Target, a eukaryotic bis(5'-adenosyl)-triphosphatase: MTTTYFGPWLIRQSEIFFTTELSFALVNLKPVLPGHVLVCPKRIVPRVKDLTKEEFTDLWLSAQRISSVVEEHFNGDGITFAIQDGKNAGQTVEHVHIHIIPRKKFDFENNDQIYNEIEKEREPRSYEEMEKESSELRPLFEENKNKTF

Starting minibinder, 72 residues: SREEQLEMLREAARFVAAYLEEGPRGIRRKAREARRVLKFFGVDPEVVDAKSLRQAAERIREKLEELRPEFQ

Folding the sequences together gives this model.
Amino acid sequence: MTTTYFGPWLIRQSEIFFTTELSFALVNLKPVLPGHVLVCPKRIVPRVKDLTKEEFTDLWLSAQRISSVVEEHFNGDGITFAIQDGKNAGQTVEHVHIHIIPRKKFDFENNDQIYNEIEKEREPRSYEEMEKESSELRPLFEENKNKTF
Amino acid sequence: SREEQLEMLREAARFVAAYLEEGPRGIRRKAREARRVLKFFGVDPEVVDAKSLRQAAERIREKLEELRPEFQ
């Protein structure tokens, strides 16, 4: 039995597509671009500086692997990684989370616009849409566990 | 004001997260902040027993769940 929280919110297993001992990744309620996902430590820790070495390492290795998969799946050619660490950096959920966003040529007129879009109000998508996306992503991590060597 | 409402919602999120991570101990560690959150949500701000704190955290979490899109 696994209970997974993002801040105070219990995250449905249907939102989660990747899990390690110390980290998990979920599809986004309000994605800015196709493939905008989040990866978090399982422990509800607000700031990057308060991660243990093991948590930090697991988190970034997970982010590396996830970014490769979503870049390919969503036909991207580049990734924006972003962490808003702390209130004055724009953090609204006090739980470390890395934004992983596949990018395409001219997806925004100004390349830096992505950072404003993350903070913009947007309509959430349905949980049905989230479940569909997580179901598509999940097997991509299972098929190729030993391929990257 | 809108800023005051957002700050109270952030405090409520901290309250629930502390409870989820440490149970009643997480709430008692930050008693002043907890009291303000409890009062904001119409719960007895002097509650200290484990059962009442669990019920308060669950109620606050449920209300925050309705507001999830506002945070994310």

The site centres on a target loop running from Tyr5 to Trp9, with charged Glu15, Lys87 and Glu94 around it. The binder meets it mainly through helices 1 and 4. Every structure and binding effect here is a computer prediction, not a measurement. Each mutant is made from the best design so far, called the parent sequence.

## Mutant 1

Problem: Leu6, in helix 1, has no steady target contact. How does p.Leu6Tyr change predicted affinity?

Solution: It probably raises it, and the substitution is kept. Tyr6 lies against target Pro8, Val93 and Glu94 and hydrogen-bonds to the Glu94 backbone. Its hydroxyl-tipped ring apparently spans a gap that leucine cannot.

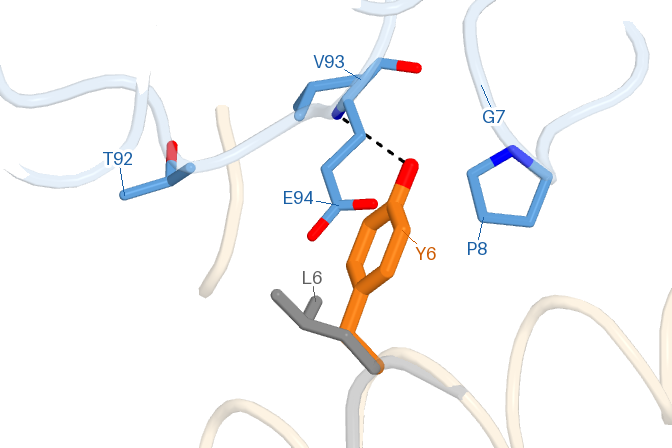
p.Leu6Tyr near target Pro8, Val93 and Glu94, with the old side chain gray, the new one orange and target residues blue. Throughout, dashed lines are the polar contacts of just the one model drawn; the text counts only contacts that most of the models share.

## Mutant 2

Problem: In helix 1, Glu7 sits near target Glu94 and Ala17 grazes target Tyr5; in helix 4, Leu64 makes a backbone hydrogen bond to target Trp9. Which should bind more strongly, p.Glu7Lys + p.Ala17Tyr + p.Leu64Tyr or the parent sequence?

Solution: The parent sequence, by a wide predicted margin. The mutant cannot be placed reliably. Two added rings may crowd the interface, but the charge reversal could also contribute.

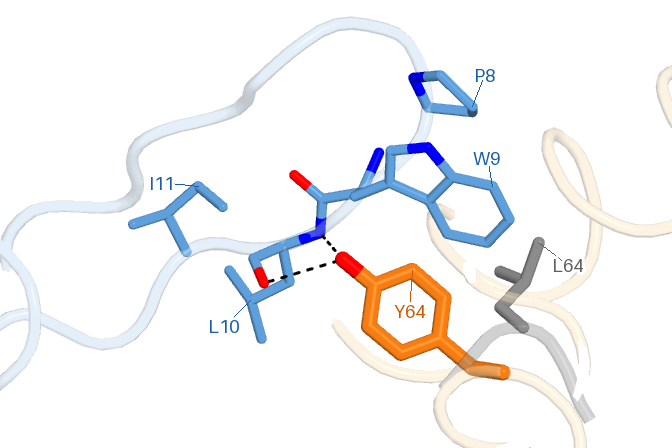
p.Leu64Tyr beside target Pro8 and Trp9.

## Mutant 3

Problem: Ala17 grazes target Tyr5. Arg68, in helix 4, touches target Trp9 and Leu29 and pairs with Glu15, close to Arg12. Does p.Ala17Glu + p.Arg68Met strengthen modelled binding?

Solution: No, predicted binding weakens sharply, leaving no convincing complex. Methionine cannot keep the salt bridge, and Glu17 may bring a charge against a nonpolar surface.

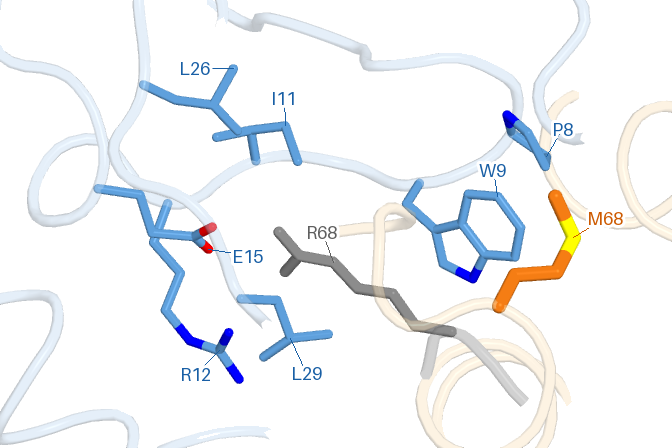
p.Arg68Met among target Trp9, Glu15 and Leu29.

## Mutant 4

Problem: Leu20 (helix 1), Val43 (a loop) and Ala57 (helix 4) lack steady target contacts. True or false: p.Leu20Gln + p.Val43Asp + p.Ala57Val should bind less tightly than the parent sequence.

Solution: False; it is predicted to bind more tightly, and all three carry forward. None gains a steady contact, although binder Tyr6 now reaches target Trp9. The contacts leave the gain largely unexplained.

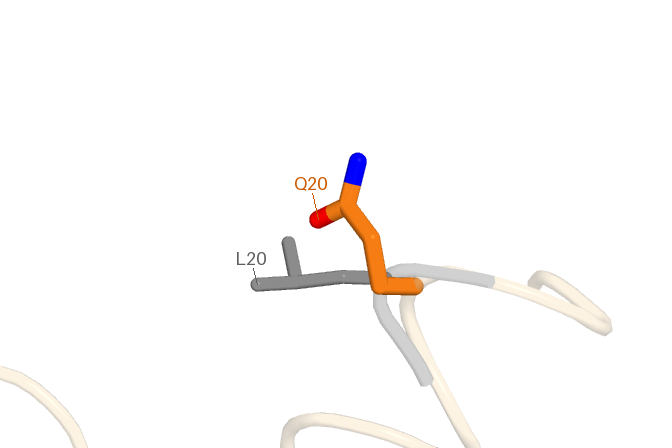
p.Leu20Gln, with no target residue close enough to draw.

## Mutant 5

Problem: Binder Tyr6 touches target Pro8, Trp9, Val93 and Glu94, hydrogen-bonding to the last one's backbone. Would p.Tyr6Arg hurt the modelled grip?

Solution: Yes, predicted binding falls steeply. Arg6 touches only target Thr92, and a new contact from binder Gln72 to target Trp9 does not compensate. A flexible, charged chain seems a poor replacement for the ring.

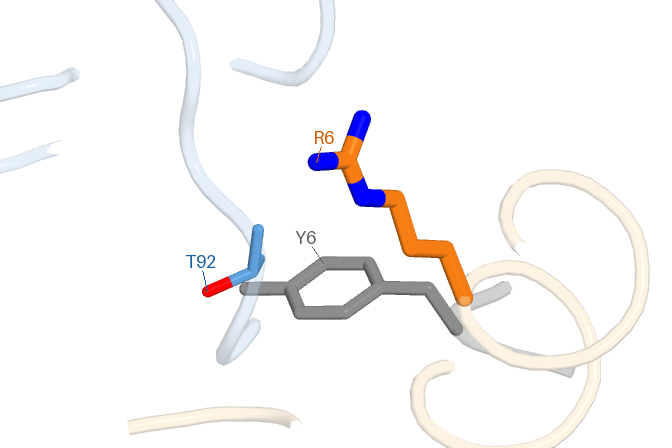
p.Tyr6Arg beside target Thr92.

## Mutant 6

Problem: Binder Tyr6 holds those same contacts. Pro69 (helix 4) touches target Leu29 and Pro124, with a backbone hydrogen bond to Lys30; terminal Gln72 touches target Phe6. Would p.Tyr6Arg + p.Pro69Val + p.Gln72Leu be preferred over the parent sequence?

Solution: No, the parent sequence is expected to bind far better. No dependable pose emerges. Arg6 is already damaging alone, so the other two cannot be judged.

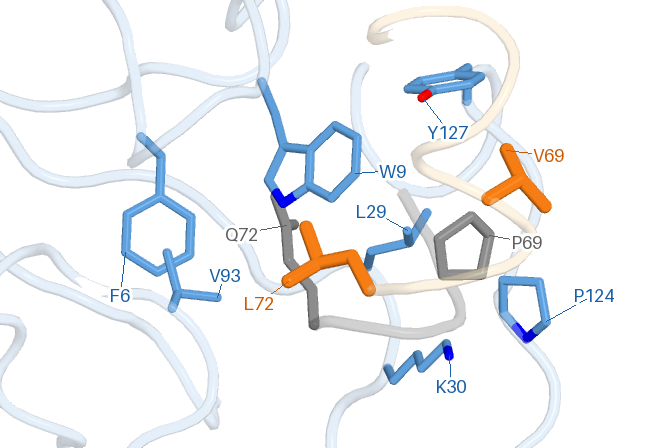
p.Pro69Val + p.Gln72Leu near target Phe6, Leu29 and Pro124.

## Mutant 7

Problem: Neither Val47 (helix 3) nor Arg61 (helix 4) steadily touches the target. How does p.Val47Glu + p.Arg61Phe change predicted affinity?

Solution: It probably raises it, and both are kept. Phe61 meets target Tyr5, plausibly adding an aromatic anchor, though its effect is not isolated. The binder shifts: Arg2 pairs with target Glu121, Glu7 pairs with target Lys87, and Tyr6 trades target Pro8, Trp9 and Val93 for Thr92.

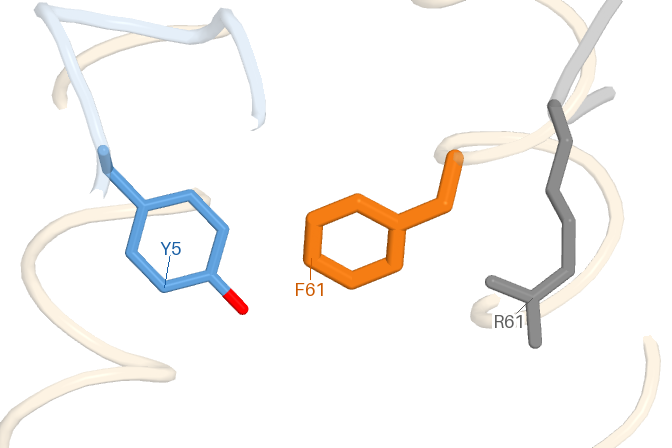
p.Arg61Phe beside target Tyr5.

## Mutant 8

Problem: Along helix 1, Glu3 brushes target Lys87, Val16 touches target Tyr5, Pro8 and Ile44, and Ala17 also meets that isoleucine. Rank p.Glu3Trp + p.Val16Ile + p.Ala17Leu against the parent sequence.

Solution: The parent sequence is predicted to bind much more strongly. Trp3 and Ile16 lack steady contacts, while Leu17 reaches target Tyr5. The pose moves, adding helix 4 contacts but breaking the salt bridges of binder Arg2 and Glu7. Extra bulk may displace helix 1.

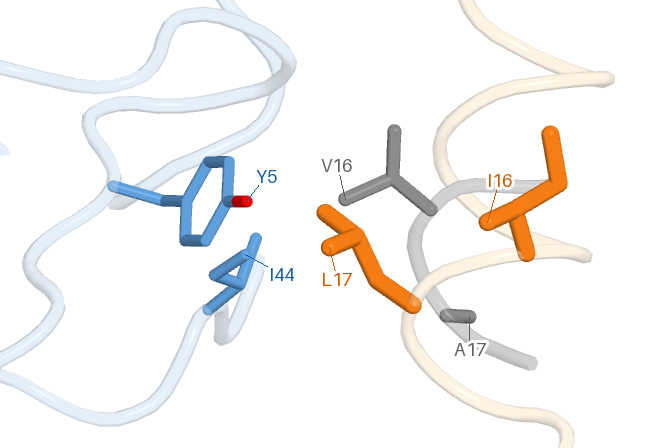
p.Val16Ile + p.Ala17Leu near target Tyr5 and Ile44.

## Mutant 9

Problem: In helix 1, Arg2 pairs with target Glu121, Leu9 touches target Trp9, and Ala13 rests on target Gly7 and Pro8. Does p.Arg2Gln + p.Leu9Val + p.Ala13Leu strengthen modelled binding?

Solution: No, predicted binding weakens greatly, with no reliable placement. Leu13 may not fit against the loop, while the other substitutions remove a charge and shorten a packing side chain.

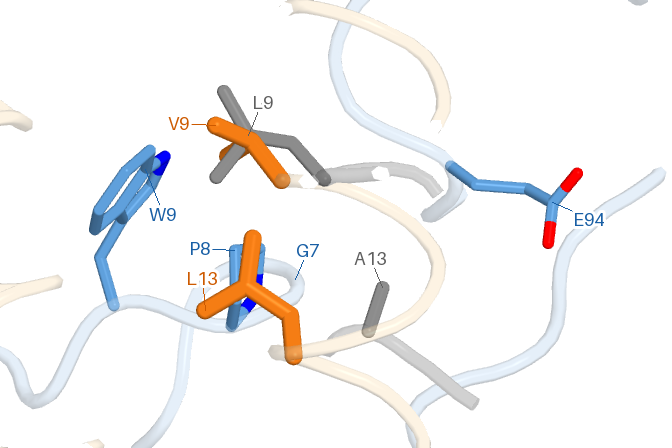
p.Leu9Val + p.Ala13Leu near target Gly7, Pro8 and Trp9.

## Mutant 10

Problem: Arg29 (helix 2), Lys51 (a loop) and Leu53 (helix 4) make no lasting target contact. True or false: p.Arg29Glu + p.Lys51Tyr + p.Leu53Asp should bind less tightly than the parent sequence.

Solution: False; computed binding tightens, and this becomes the parent sequence. The new residues also stay off the interface, and binder Glu65 loses a salt bridge to target Arg12. The contacts do not explain the improvement.

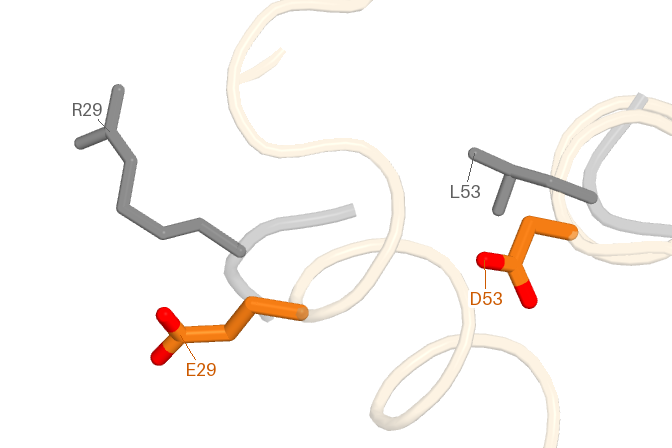
p.Arg29Glu + p.Leu53Asp, with no target residue near enough to show.

## Mutant 11

Problem: Glu7, in helix 1, lies against target Lys87 and forms a salt bridge with it. Would p.Glu7Tyr hurt the modelled grip?

Solution: Yes, predicted binding drops severely, and no credible complex forms. The lost charge pairing, the bulky ring or both may be responsible.

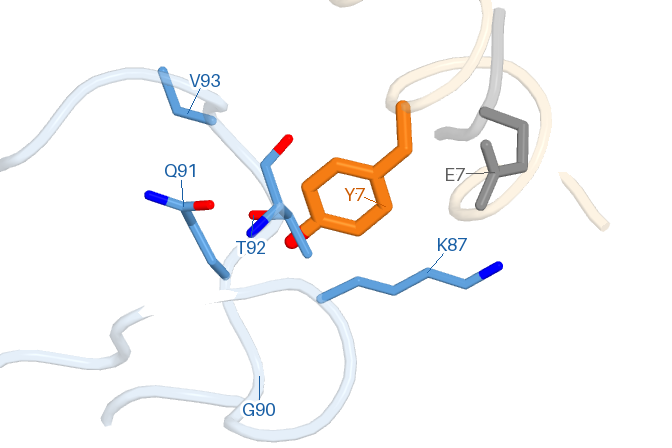
p.Glu7Tyr near target Lys87 and Gln91.

## Mutant 12

Problem: Binder Gln20 now touches target Ile44 and hydrogen-bonds to the target backbone at Lys42 and Ile44. Would the reversion p.Gln20Leu be preferred over the parent sequence?

Solution: No, the parent sequence is predicted to bind far better, and the mutant has no settled pose. Leucine's side chain cannot make these hydrogen bonds, on which the current arrangement seems to depend.

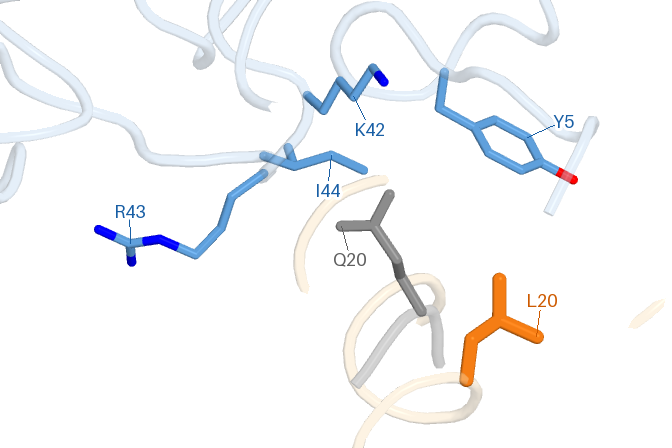
p.Gln20Leu beside target Lys42 and Ile44.

## Mutant 13

Problem: Binder Gln20 holds those backbone bonds. In helix 4, Leu67 touches target Trp9 and Glu70 makes a backbone hydrogen bond to target Lys30. How does p.Gln20Lys + p.Leu67Gln + p.Glu70Ala change predicted affinity?

Solution: It probably lowers it. Lys20 bonds to target Lys42 but loses Ile44, Gln67 still touches target Trp9, and Ala70 only skims target Lys30. These partial losses may add up.

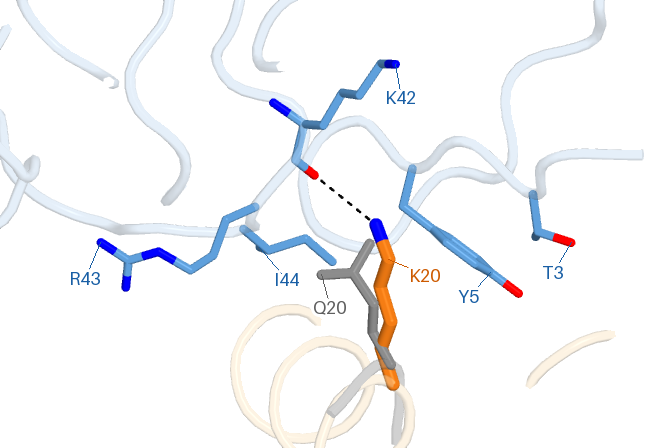
p.Gln20Lys near target Lys42, Arg43 and Ile44.

## Mutant 14

Problem: In helix 1, Ala13 rests on target Gly7 and Pro8, and Arg14 pairs with target Glu94. In helix 4, Leu64 covers target Pro8 and Trp9. Rank p.Ala13Arg + p.Arg14Thr + p.Leu64Ser against the parent sequence.

Solution: The parent sequence is far stronger in the prediction, which finds no trustworthy pose for the mutant. Crowding at 13, a lost salt bridge at 14 and reduced hydrophobic cover at 64 are all plausible causes.

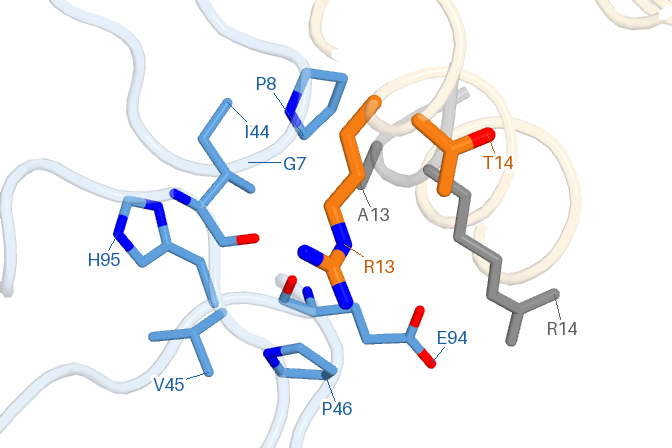
p.Ala13Arg + p.Arg14Thr near target Gly7, Pro8 and Glu94.

## Mutant 15

Problem: Binder Glu7 pairs with target Lys87, Val16 nestles among target Tyr5, Pro8 and Ile44, and Phe71 (helix 4) touches target Trp9. Does p.Glu7Trp + p.Val16Tyr + p.Phe71His strengthen modelled binding?

Solution: No, expected binding is much weaker, with no clear docking position. Large rings may overfill the helix 1 interface, and histidine offers the target tryptophan a more polar partner.

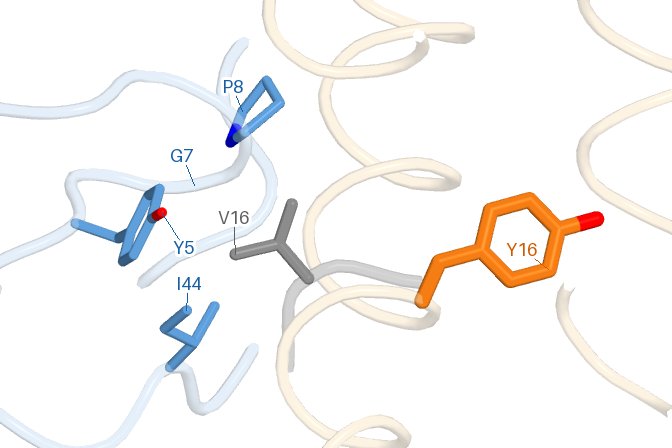
p.Val16Tyr among target Tyr5, Pro8 and Ile44.

## Mutant 16

Problem: Binder Glu7 pairs with target Lys87, and Pro69 makes a backbone hydrogen bond to target Lys30. True or false: p.Glu7Gln + p.Pro69Asp should bind less tightly than the parent sequence.

Solution: False; predicted binding is roughly equal, and the parent sequence stays. Gln7 only brushes target Lys87. Asp69 keeps the backbone bond and adds packing and a hydrogen bond with target Tyr127. Either this offsets the lost salt bridge, or that bridge matters little.

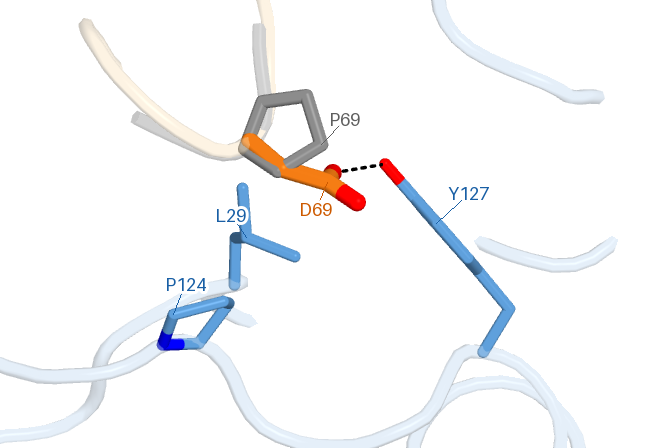
p.Pro69Asp near target Leu29, Pro124 and Tyr127.

## Mutant 17

Problem: Binder Arg14 pairs with target Glu94, and terminal Gln72 touches target Phe6, Trp9 and Leu29. Would p.Arg14Asn + p.Gln72Leu hurt the modelled grip?

Solution: Yes, predicted binding weakens greatly. Asn14 loses contact, although binder Arg10 takes up a salt bridge with target Glu94. Leu72 keeps the same partners, which points to position 14 without proving it responsible.

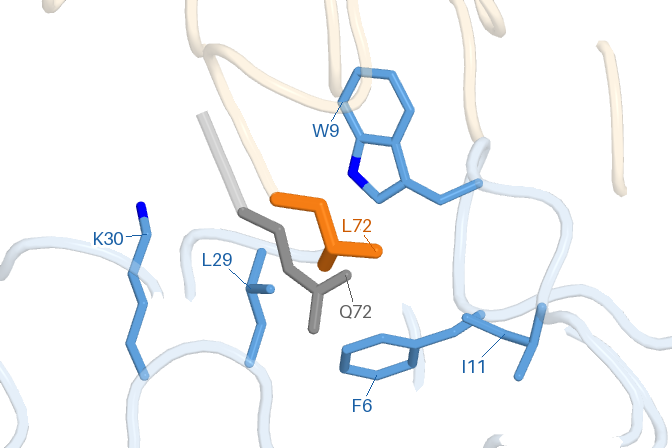
p.Gln72Leu beside target Phe6, Trp9 and Leu29.

## Mutant 18

Problem: Arg10, in helix 1, touches target Glu94 and like-charged Lys87, and hydrogen-bonds to the backbone of target Gln91. Would p.Arg10Lys be preferred over the parent sequence?

Solution: No, the parent sequence is computed to bind far better. Lys10 retains only the contact with target Glu94. Since charge is conserved, arginine's reach and broad hydrogen-bonding tip probably make the difference.

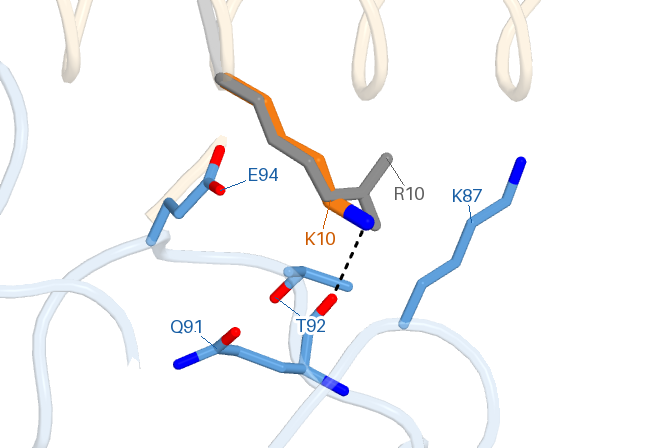
p.Arg10Lys among target Lys87, Gln91 and Glu94.

## Mutant 19

Problem: Binder Gln20 bonds to target Lys42 and Ile44, Val37 (helix 2) has no steady contact, and Gln72 touches target Phe6, Trp9 and Leu29. How does p.Gln20Asp + p.Val37Phe + p.Gln72Leu change predicted affinity?

Solution: It probably lowers it. Asp20 and Phe37 lack steady contacts, and Leu72 loses target Leu29. Aspartate is shorter than glutamine and lacks its hydrogen-bond donor, a likely part of the loss.

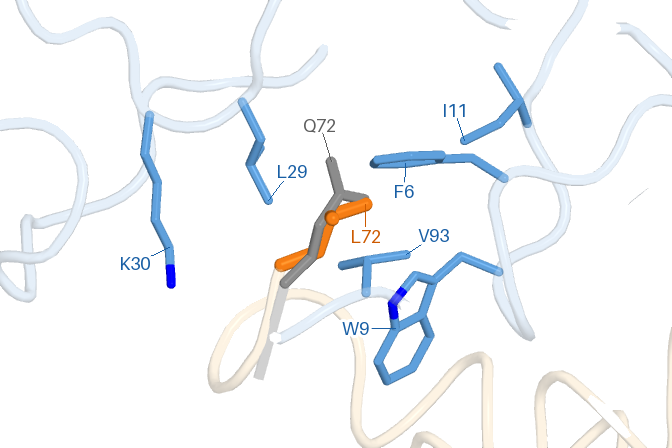
p.Gln72Leu near target Phe6, Trp9 and Leu29.

## What the target favors

The best design is mutant 10, predicted to bind far better than the start. It accumulates the substitutions of mutants 1, 4, 7 and 10.

Its sequence: SREEQYEMLREAARFVAAYQEEGPRGIREKAREARRVLKFFGDDPEEVDAYSDRQAVERIFEKLEELRPEFQ

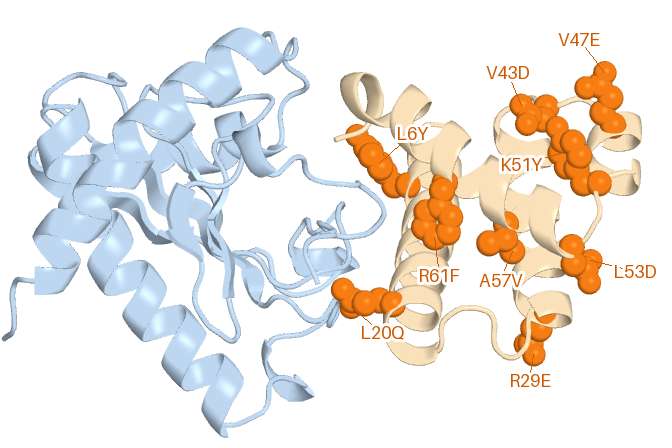
The final complex, with the target pale blue, the binder pale orange and side chains that differ from the start as orange spheres.

The predictions favor hydrophobic cover for the target loop from Tyr5 to Trp9, supplied by binder Leu9, Phe61, Leu64, Leu67 and Phe71, with compact Ala13, Val16 and Ala17 where helix 1 approaches closely. Around this core, single substitutions support tyrosine at 6, arginine at 10 and glutamine at 20, the last two bonding to target backbone. Arginines at 14 and 68, paired with target Glu94 and Glu15, also appear useful, though that evidence comes from combined substitutions.

The predictions disfavor aromatic rings at binder position 7, where glutamate or perhaps glutamine fits, and mutants that enlarge 13, 16 or 17. They also argue against giving up hydrogen bonds to the target backbone, even through a change as mild as arginine to lysine.